User: Which surface of the YlxR domain-containing protein does this nanobody cover?

Target: MKREPQRTCIGCRRVRAKAELVRLVRRADGMVGIDRAGAAPGRGAYVCPAPECVEEALKRGRLARAFKGKAEASEEVIRLGR

Starting nanobody: ELQLVESGGGLVQAGGSLTVSCAASGFTLSYFSSGWSRQAPGKERELVAMISSDGTTLYADTVEGRFTISRDNAKNTLYLQMNSLKPEDTAMYYCVARQGEIRRLGRIRGGYWGQGTQVTVSG

Backbone model:
């Protein structure tokens, strides 16, 4: 029996099925967008689509820590929590 | 809380039409791939239709040409228009949403699932 992949939400820090989380990816310019297909190369960060988790993920330094470097939320990531 | 709630099921005669809908709350549906799975008594669930975040649709062979999936982003609602219904379409219809591209219809695990709405097709 195969187990579902799991990831930690960078907002609430709970472990959830990857299928329930939004995958965020950072572009070369440091802007973080949503990887809707889940196929974009590179490091992903994951967040519950709940407003509380997205708000927490957008707090100062959180994205930079998750991506280990400069990272700034794009407008679509900000809207995810609204 | 994050929910998918189906509605619109009921009893319909063979050859008839029915639309079921699924309202999403607590998250924006269009950021996910979403669709409809059905389970008839004594059978495994089967995915019948999916729509990706970019609007690309996939249908099971058993329903293609008869069923149409659509998403109204302003209402955050997913629809399944079912035409030319057959008794074999009788099932509980579940709304599902999950992250990632769906390239083939197969067994889907995880994601958000609704409680289902019953569609019964009498012959």
């Amino acid at each position: 029996m195969k187990r579902e992949p799991q990831r930690t939400c960078i907002g609430c820090r709970r472990v959830r099925a990857k299928a329930e989380l939004v995958r965020l990816v950072r572009r070369a310019d440091g802007m973080v967008g949503i990887d809707r297909a889940g196929a974009a190369p590179g490091r992903g960060a994951y967040v519950c689509p709940a407003p509380e988790c997205v708000e927490e993920a957008l707090k100062r330094g959180r994205l930079a820590r998750a991506f280990k470097g400069k990272a700034e939320a794009s407008e679509e990531v900000i809207r995810l929590g609204r | 809380e994050l929910q998918l709630v189906e509605s619109g099921g009921g009893l319909v005669q063979a050859g008839g039409s029915l639309t079921v809908s699924c309202a999403a709350s607590g998250f924006t549906l269009s950021y996910f791939s979403s669709g409809w799975s059905r389970q008839a008594p004594g059978k495994e669930r089967e995915l019948v239709a999916m729509i990706s975040s970019d609007g690309t649709t996939l249908y099971a062979d058993t329903v293609e040409g008869r069923f149409t999936i659509s998403r109204d982003n302003a209402k955050n609602t997913l629809y399944l228009q079912m035409n030319s219904l057959k008794p074999e379409d009788t099932a509980m219809y579940y709304c599902v949403a999950r992250q990632g591209e769906i390239r083939r219809l197969g067994r889907i695990r995880g994601g958000y699932w609704g409680q289902g709405t019953q569609v019964t097709v009498s012959g």

Expert: It covers a patch that includes target A19, E20, V22, I34, R36 and P49, mainly using its CDR1 and CDR3 loops. All structures and outcomes here are computed, not measured. Numbering is sequential along each chain, and each round's nanobody replacements are compared with the reference, the best design so far.

User: What do Q99→F and I108→G do to binding?

Expert: Improvement, as predicted, making this the reference. In CDR3, Q99 rests against target A19. F99 keeps the backbone hydrogen bond to A19 while its ring reaches target L21, V22, R23, I34, D35 and R36. Binder position 108 has no steady contact either way, so burying the ring is the likelier cause, though the replacements come together.

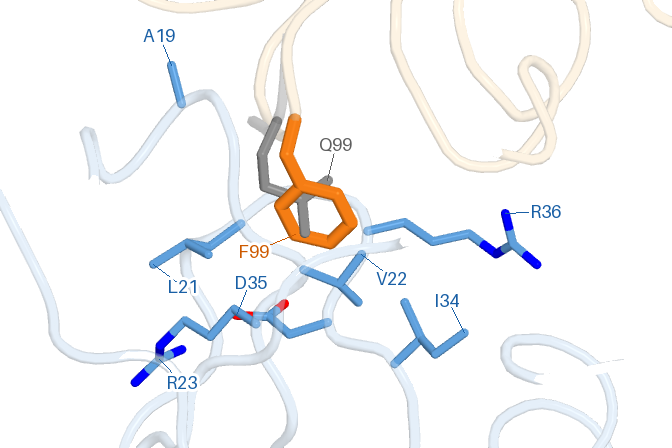
Q99→F, with the old side chain gray, the new one orange, and target residues including A19, V22 and I34 blue. These views use one predicted model apiece and draw its polar contacts as dashes; the description keeps to bonds found in a majority of the models.

User: Does the variant with Y31→F and R98→G hold the target more tightly?

Expert: Seemingly not; its predicted grip loosens greatly, and no reliable pose emerges. In the reference, Y31 in CDR1 lies against target I34, R36 and L80, and R98 in CDR3 against target A19. Losing the hydroxyl could matter, as could glycine's flexibility.

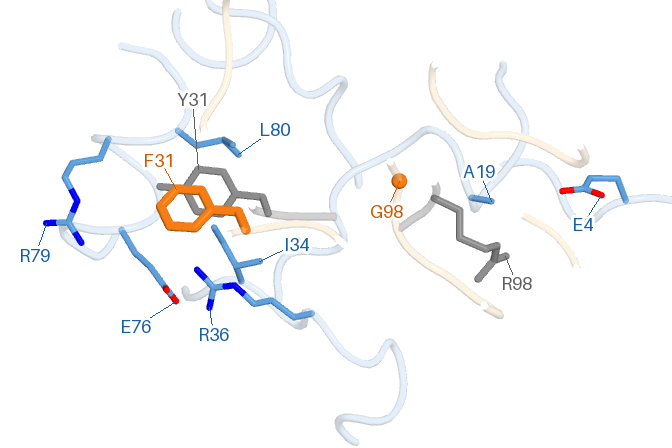
Y31→F and R98→G, with target A19, I34, R36 and L80.

User: Say whether G26→W with G111→Y raises binding.

Expert: It doesn't; predicted binding drops sharply. G26 in CDR1 grazes target P49, A50 and P51, and G111 in CDR3 grazes target A19 and E20. The variant cannot be placed confidently, perhaps because these loops need glycine's small size or backbone freedom.

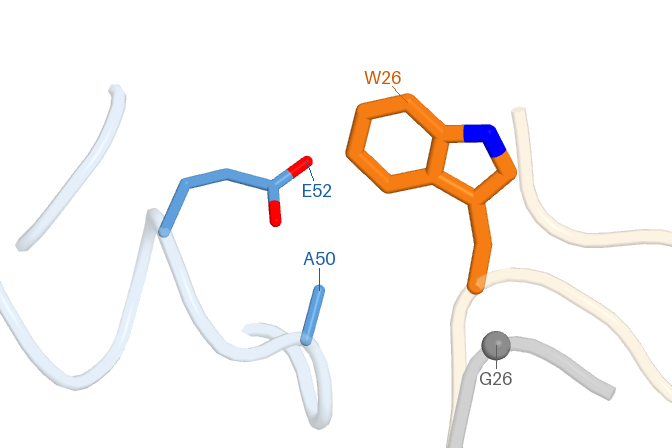
G26→W, with target A50 and E52.

User: Are F99→Q and E101→P harmful or helpful to the complex?

Expert: Very harmful, by prediction. Q99 keeps the backbone bond but lies against only target A19 and L21, giving up most of the ring's reach. P101, like the glutamate it replaces in CDR3, just brushes target A37. The lost packing probably matters, though proline may also strain the loop.

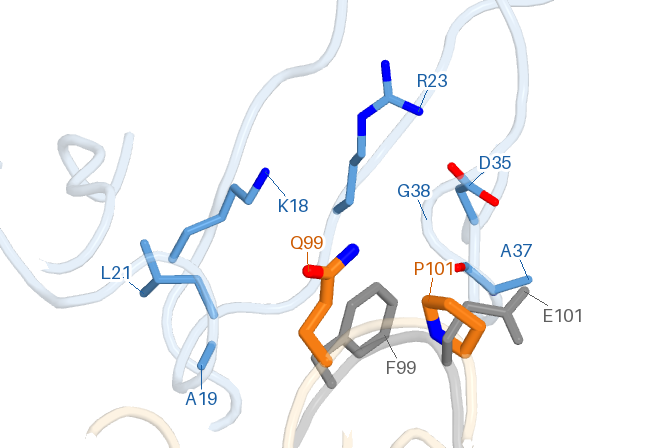
F99→Q and E101→P, with target A19, L21 and A37.

User: Sum up the binding effect of Y31→Q and E101→M.

Expert: Essentially none is predicted, so the reference stays. Q31 still meets target L80, loses I34 and now hydrogen-bonds to R36. M101 settles against target A37 and makes backbone bonds with R36 and A37. These gains may offset the missing ring.

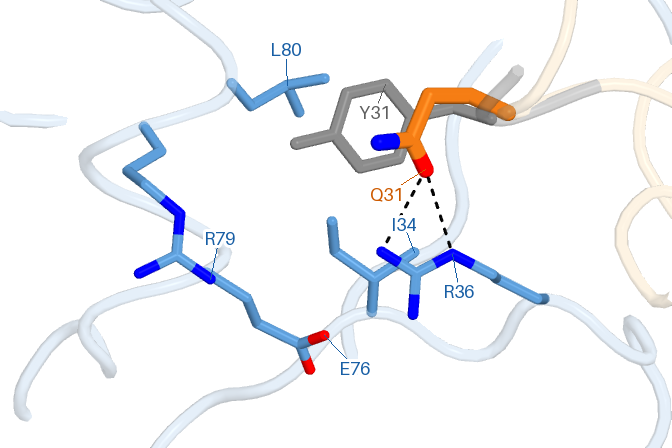
Y31→Q, with target I34, R36 and L80.

User: Do G26→D and G111→E tighten the hold?

Expert: Seemingly not; the modelled hold is far looser, with no dependable pose. Both glycines sit at the edge of contact. Acids fare as poorly as aromatics, suggesting that at least one site has little tolerance for a side chain.

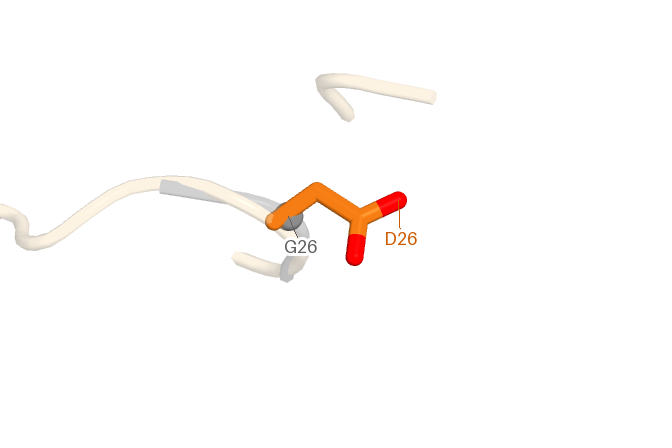
G26→D laid onto the reference pose, with no target residue close enough to draw.

User: Do S30→M and F99→M raise binding?

Expert: They don't; computed binding falls steeply, and the placement is uncertain. S30 in CDR1 only skims target R36, whereas F99 fills the site around target V22 and I34. Methionine is hydrophobic, but its flexible chain may substitute poorly for a flat ring.

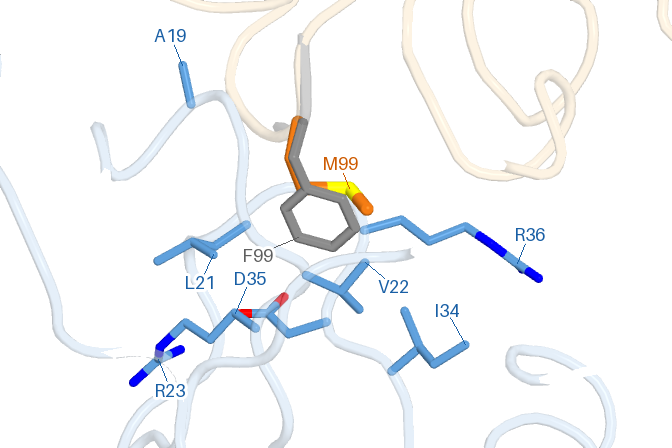
F99→M, with target L21, V22, I34 and R36.

User: Are Y31→A and Y112→N harmful or helpful?

Expert: Strongly harmful in the prediction, which finds no convincing pose. Alanine removes the ring lying on target I34, R36 and L80. Y112 in CDR3 normally rests on target E20 and hydrogen-bonds to its backbone, which the shorter asparagine may not reach. Either loss could be responsible.

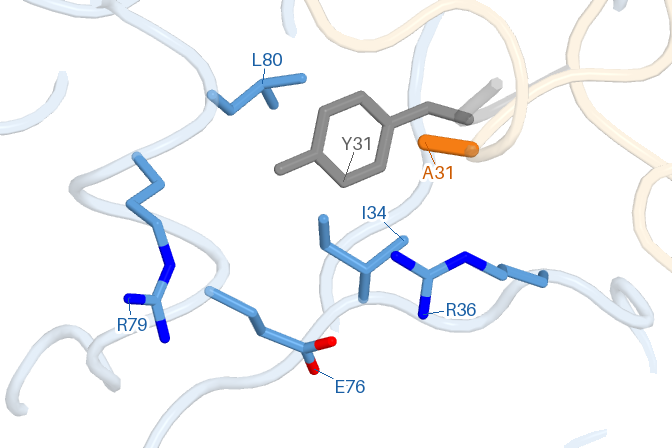
Y31→A, with target I34, R36 and L80.

User: Briefly, what is the binding consequence of F32→S and F99→V?

Expert: A large predicted decline, without a trustworthy pose. In the reference, F32 in CDR1 covers target V22 and P49, and binder F99 also meets V22. A small polar serine and a short valine probably leave this hydrophobic patch poorly covered.

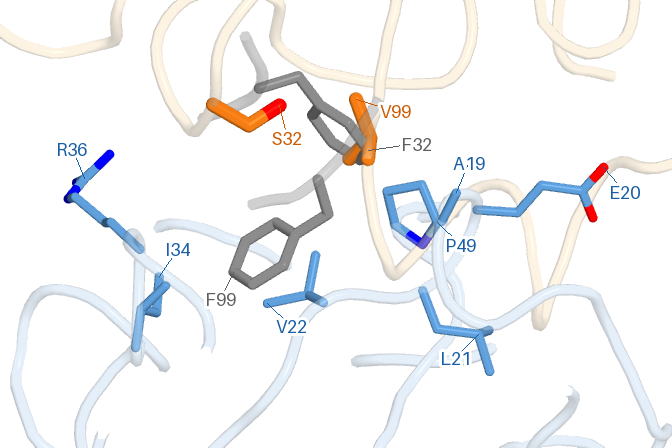
F32→S and F99→V laid onto the reference pose, with target V22, I34 and P49.

User: Does the variant with T28→P and R98→I hold on more tightly?

Expert: Seemingly yes, by prediction, and it becomes the reference. Position 28 in CDR1 has no steady contact before or after, and I98 touches target A19 less than arginine does. The gains lie elsewhere: framework E1 forms a salt bridge with target R16, framework L2 a backbone bond with target P49, and binder F27 reaches target V22, although binder Y112 loses its bond to target E20. Proline may favorably stiffen CDR1.

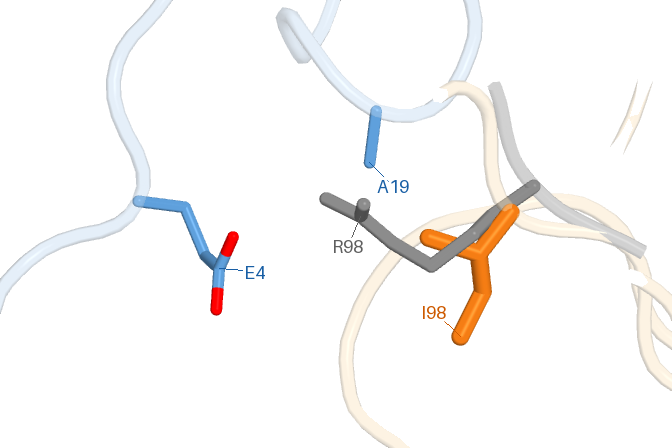
R98→I, with target E4 and A19.

User: Say whether Y31→E with F99→R raises binding.

Expert: It doesn't; expected binding is far lower, and the pose is unresolved. Both rings normally touch hydrophobic side chains, including target I34. Burying charges in their place probably costs too much in lost hydration, even with target D35 and R36 nearby.

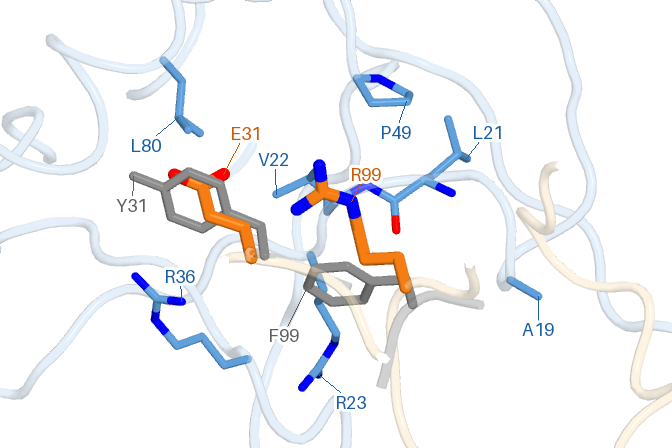
Y31→E and F99→R laid onto the reference pose, with target V22, R36 and L80.

User: Do I98→V and F99→W harm or help the complex?

Expert: They harm it, as modelled. V98 rests on target A19. W99 occupies the phenylalanine's site and adds a hydrogen bond to the target D35 backbone, but loses R23. Binder Y112 regains its bond, while the recent gains at binder E1, L2 and F27 vanish. The larger ring may shift the nanobody's seating.

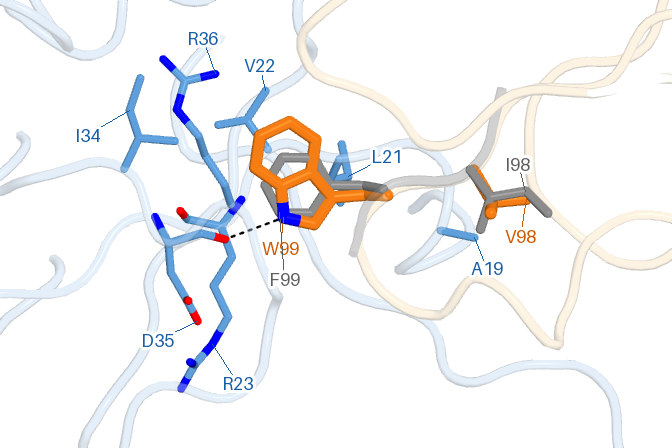
I98→V and F99→W, with target A19, R23 and D35.

User: How does binding respond to Y31→F and F99→W?

Expert: Decline, predicted to be large, with no settled pose. Both positions normally meet target I34 and R36. W99 does less damage alongside V98, which hints that the Y31 hydroxyl matters, although the reference contacts don't show why.

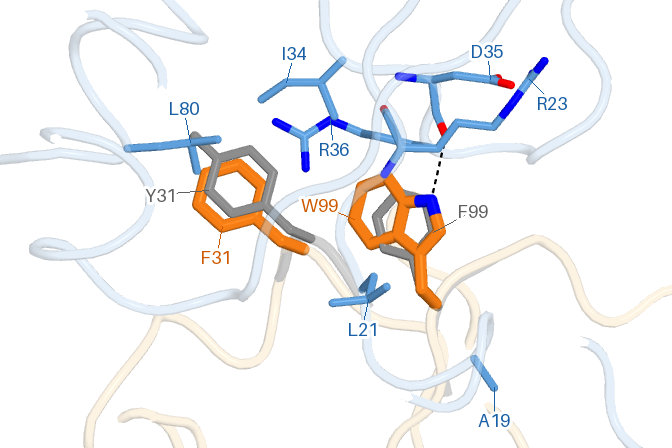
Y31→F and F99→W, with target I34, R36 and L80.

User: Do F27→M and G100→Y give a tighter grip?

Expert: Seemingly not; the computed grip is much weaker and the placement doubtful. F27 in CDR1 spans target V22, P49, A50 and L80, while G100 in CDR3 skirts target R36, A37 and G38. Methionine may fill the first site poorly, and tyrosine may crowd the second.

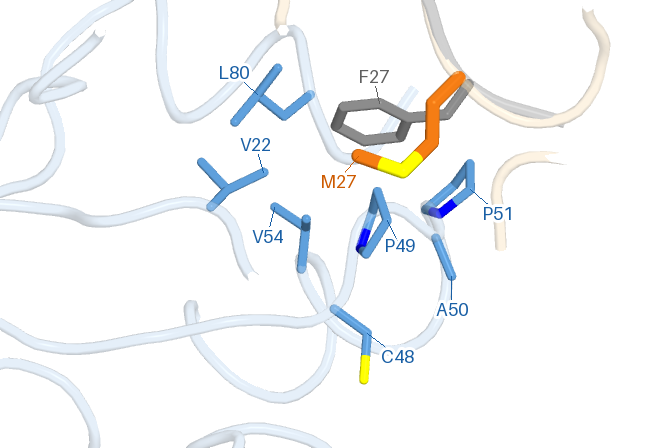
F27→M laid onto the reference pose, with target V22, P49, A50 and L80.

User: Do I98→R and E101→R raise binding?

Expert: They do in the prediction, giving a new reference. R98 again lies against target A19, and binder Y112 recovers its bond to the target E20 backbone. R101 keeps glutamate's packing and backbone bond with target A37, so its contacts reveal no benefit from reversing the charge. Neither replacement can take sole credit.

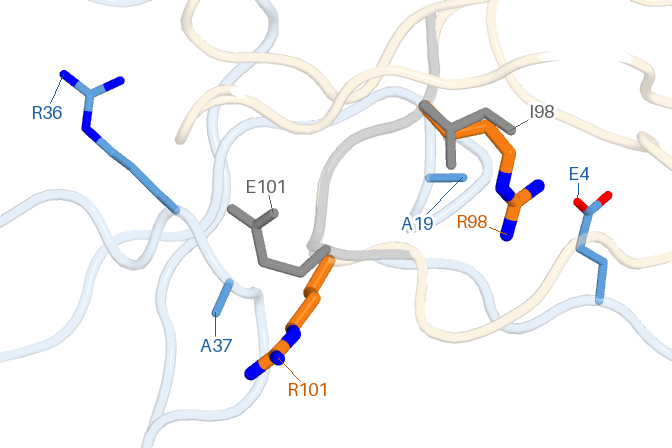
I98→R and E101→R, with target E4, A19, R36 and A37.

User: Are G100→A and R101→S harmful or helpful?

Expert: Very harmful, as computed. A100, like glycine, only grazes the target loop from R36 to G38, but S101 loses its hold on target A37, and binder F99 slips off R36. Since serine could make the same backbone bond, a change in CDR3 shape seems plausible.

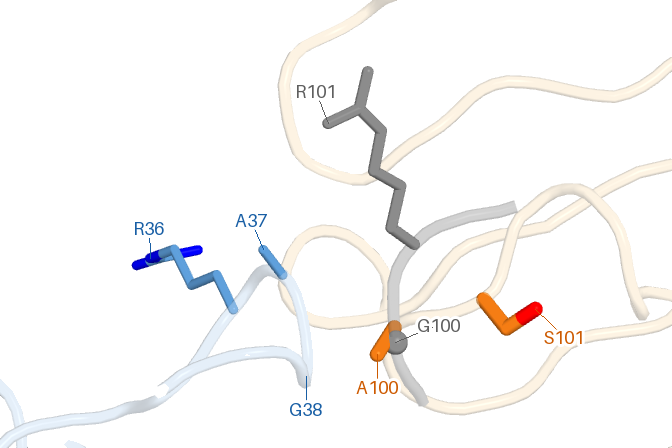
G100→A and R101→S, with target R36, A37 and G38.

User: Sum up what F27→W and Y112→K do to binding.

Expert: A steep predicted decline. W27 keeps phenylalanine's contacts and adds target P51 and V54. K112 still meets target E20, but loses tyrosine's packing on P49 and its hydrogen bonds to R16 and the E20 backbone. Those losses may dominate, or tryptophan may fit awkwardly.

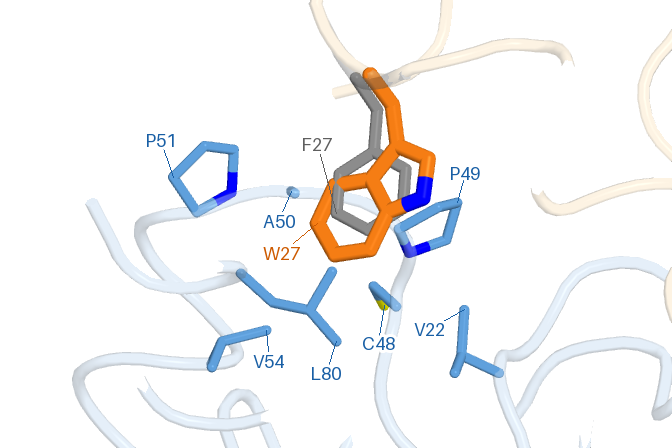
F27→W, with target V22, P49, P51 and V54.

User: Does the variant with F32→L and R98→A hold more tightly?

Expert: Seemingly not; its modelled grip loosens greatly. L32 loses target V22 and P49, and A98 scarcely reaches target A19. Binder F99 picks up packing on target A19, E20 and P49, while binder L2 and F27 lose target P49 and A50 respectively. The interface appears to rearrange around the smaller side chains.

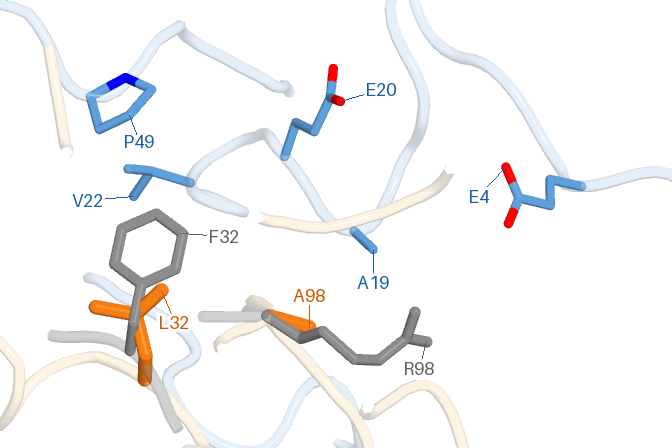
F32→L and R98→A, with target A19, V22 and P49.

User: Which design comes out best overall?

Expert: The one carrying T28→P, Q99→F, E101→R and I108→G, with its original R98 restored. It is predicted to bind far better than the start, in a confidently modelled pose.

Final nanobody: ELQLVESGGGLVQAGGSLTVSCAASGFPLSYFSSGWSRQAPGKERELVAMISSDGTTLYADTVEGRFTISRDNAKNTLYLQMNSLKPEDTAMYYCVARFGRIRRLGRGRGGYWGQGTQVTVSG

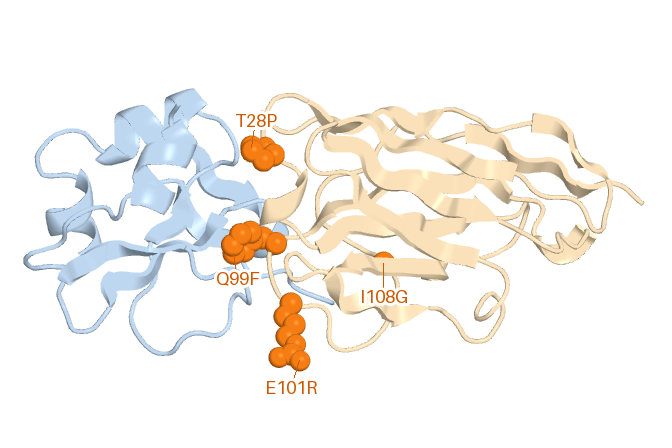
The final complex, with the target pale blue, the binder pale orange and side chains that differ from the start as orange spheres.

User: What does this target want from a binder?

Expert: The predictions favor an aromatic core: F99 against target L21, V22 and I34, F27 and F32 over target V22 and P49, and Y31 beside target R36 and L80, where glutamine also seems tolerable. Binder Y112 adds both a ring and hydrogen bonds near target R16 and E20.

Around that core, they favor backbone bonds from binder positions 2, 99 and 101 to target P49, A19 and A37 respectively, a salt bridge from binder E1 to target R16, and long side chains at binder 98 and 101. Paired replacements make individual rules tentative, but the predictions argue against replacing binder glycines 26, 100 and 111, and generally against shrinking, enlarging or charging the core aromatics.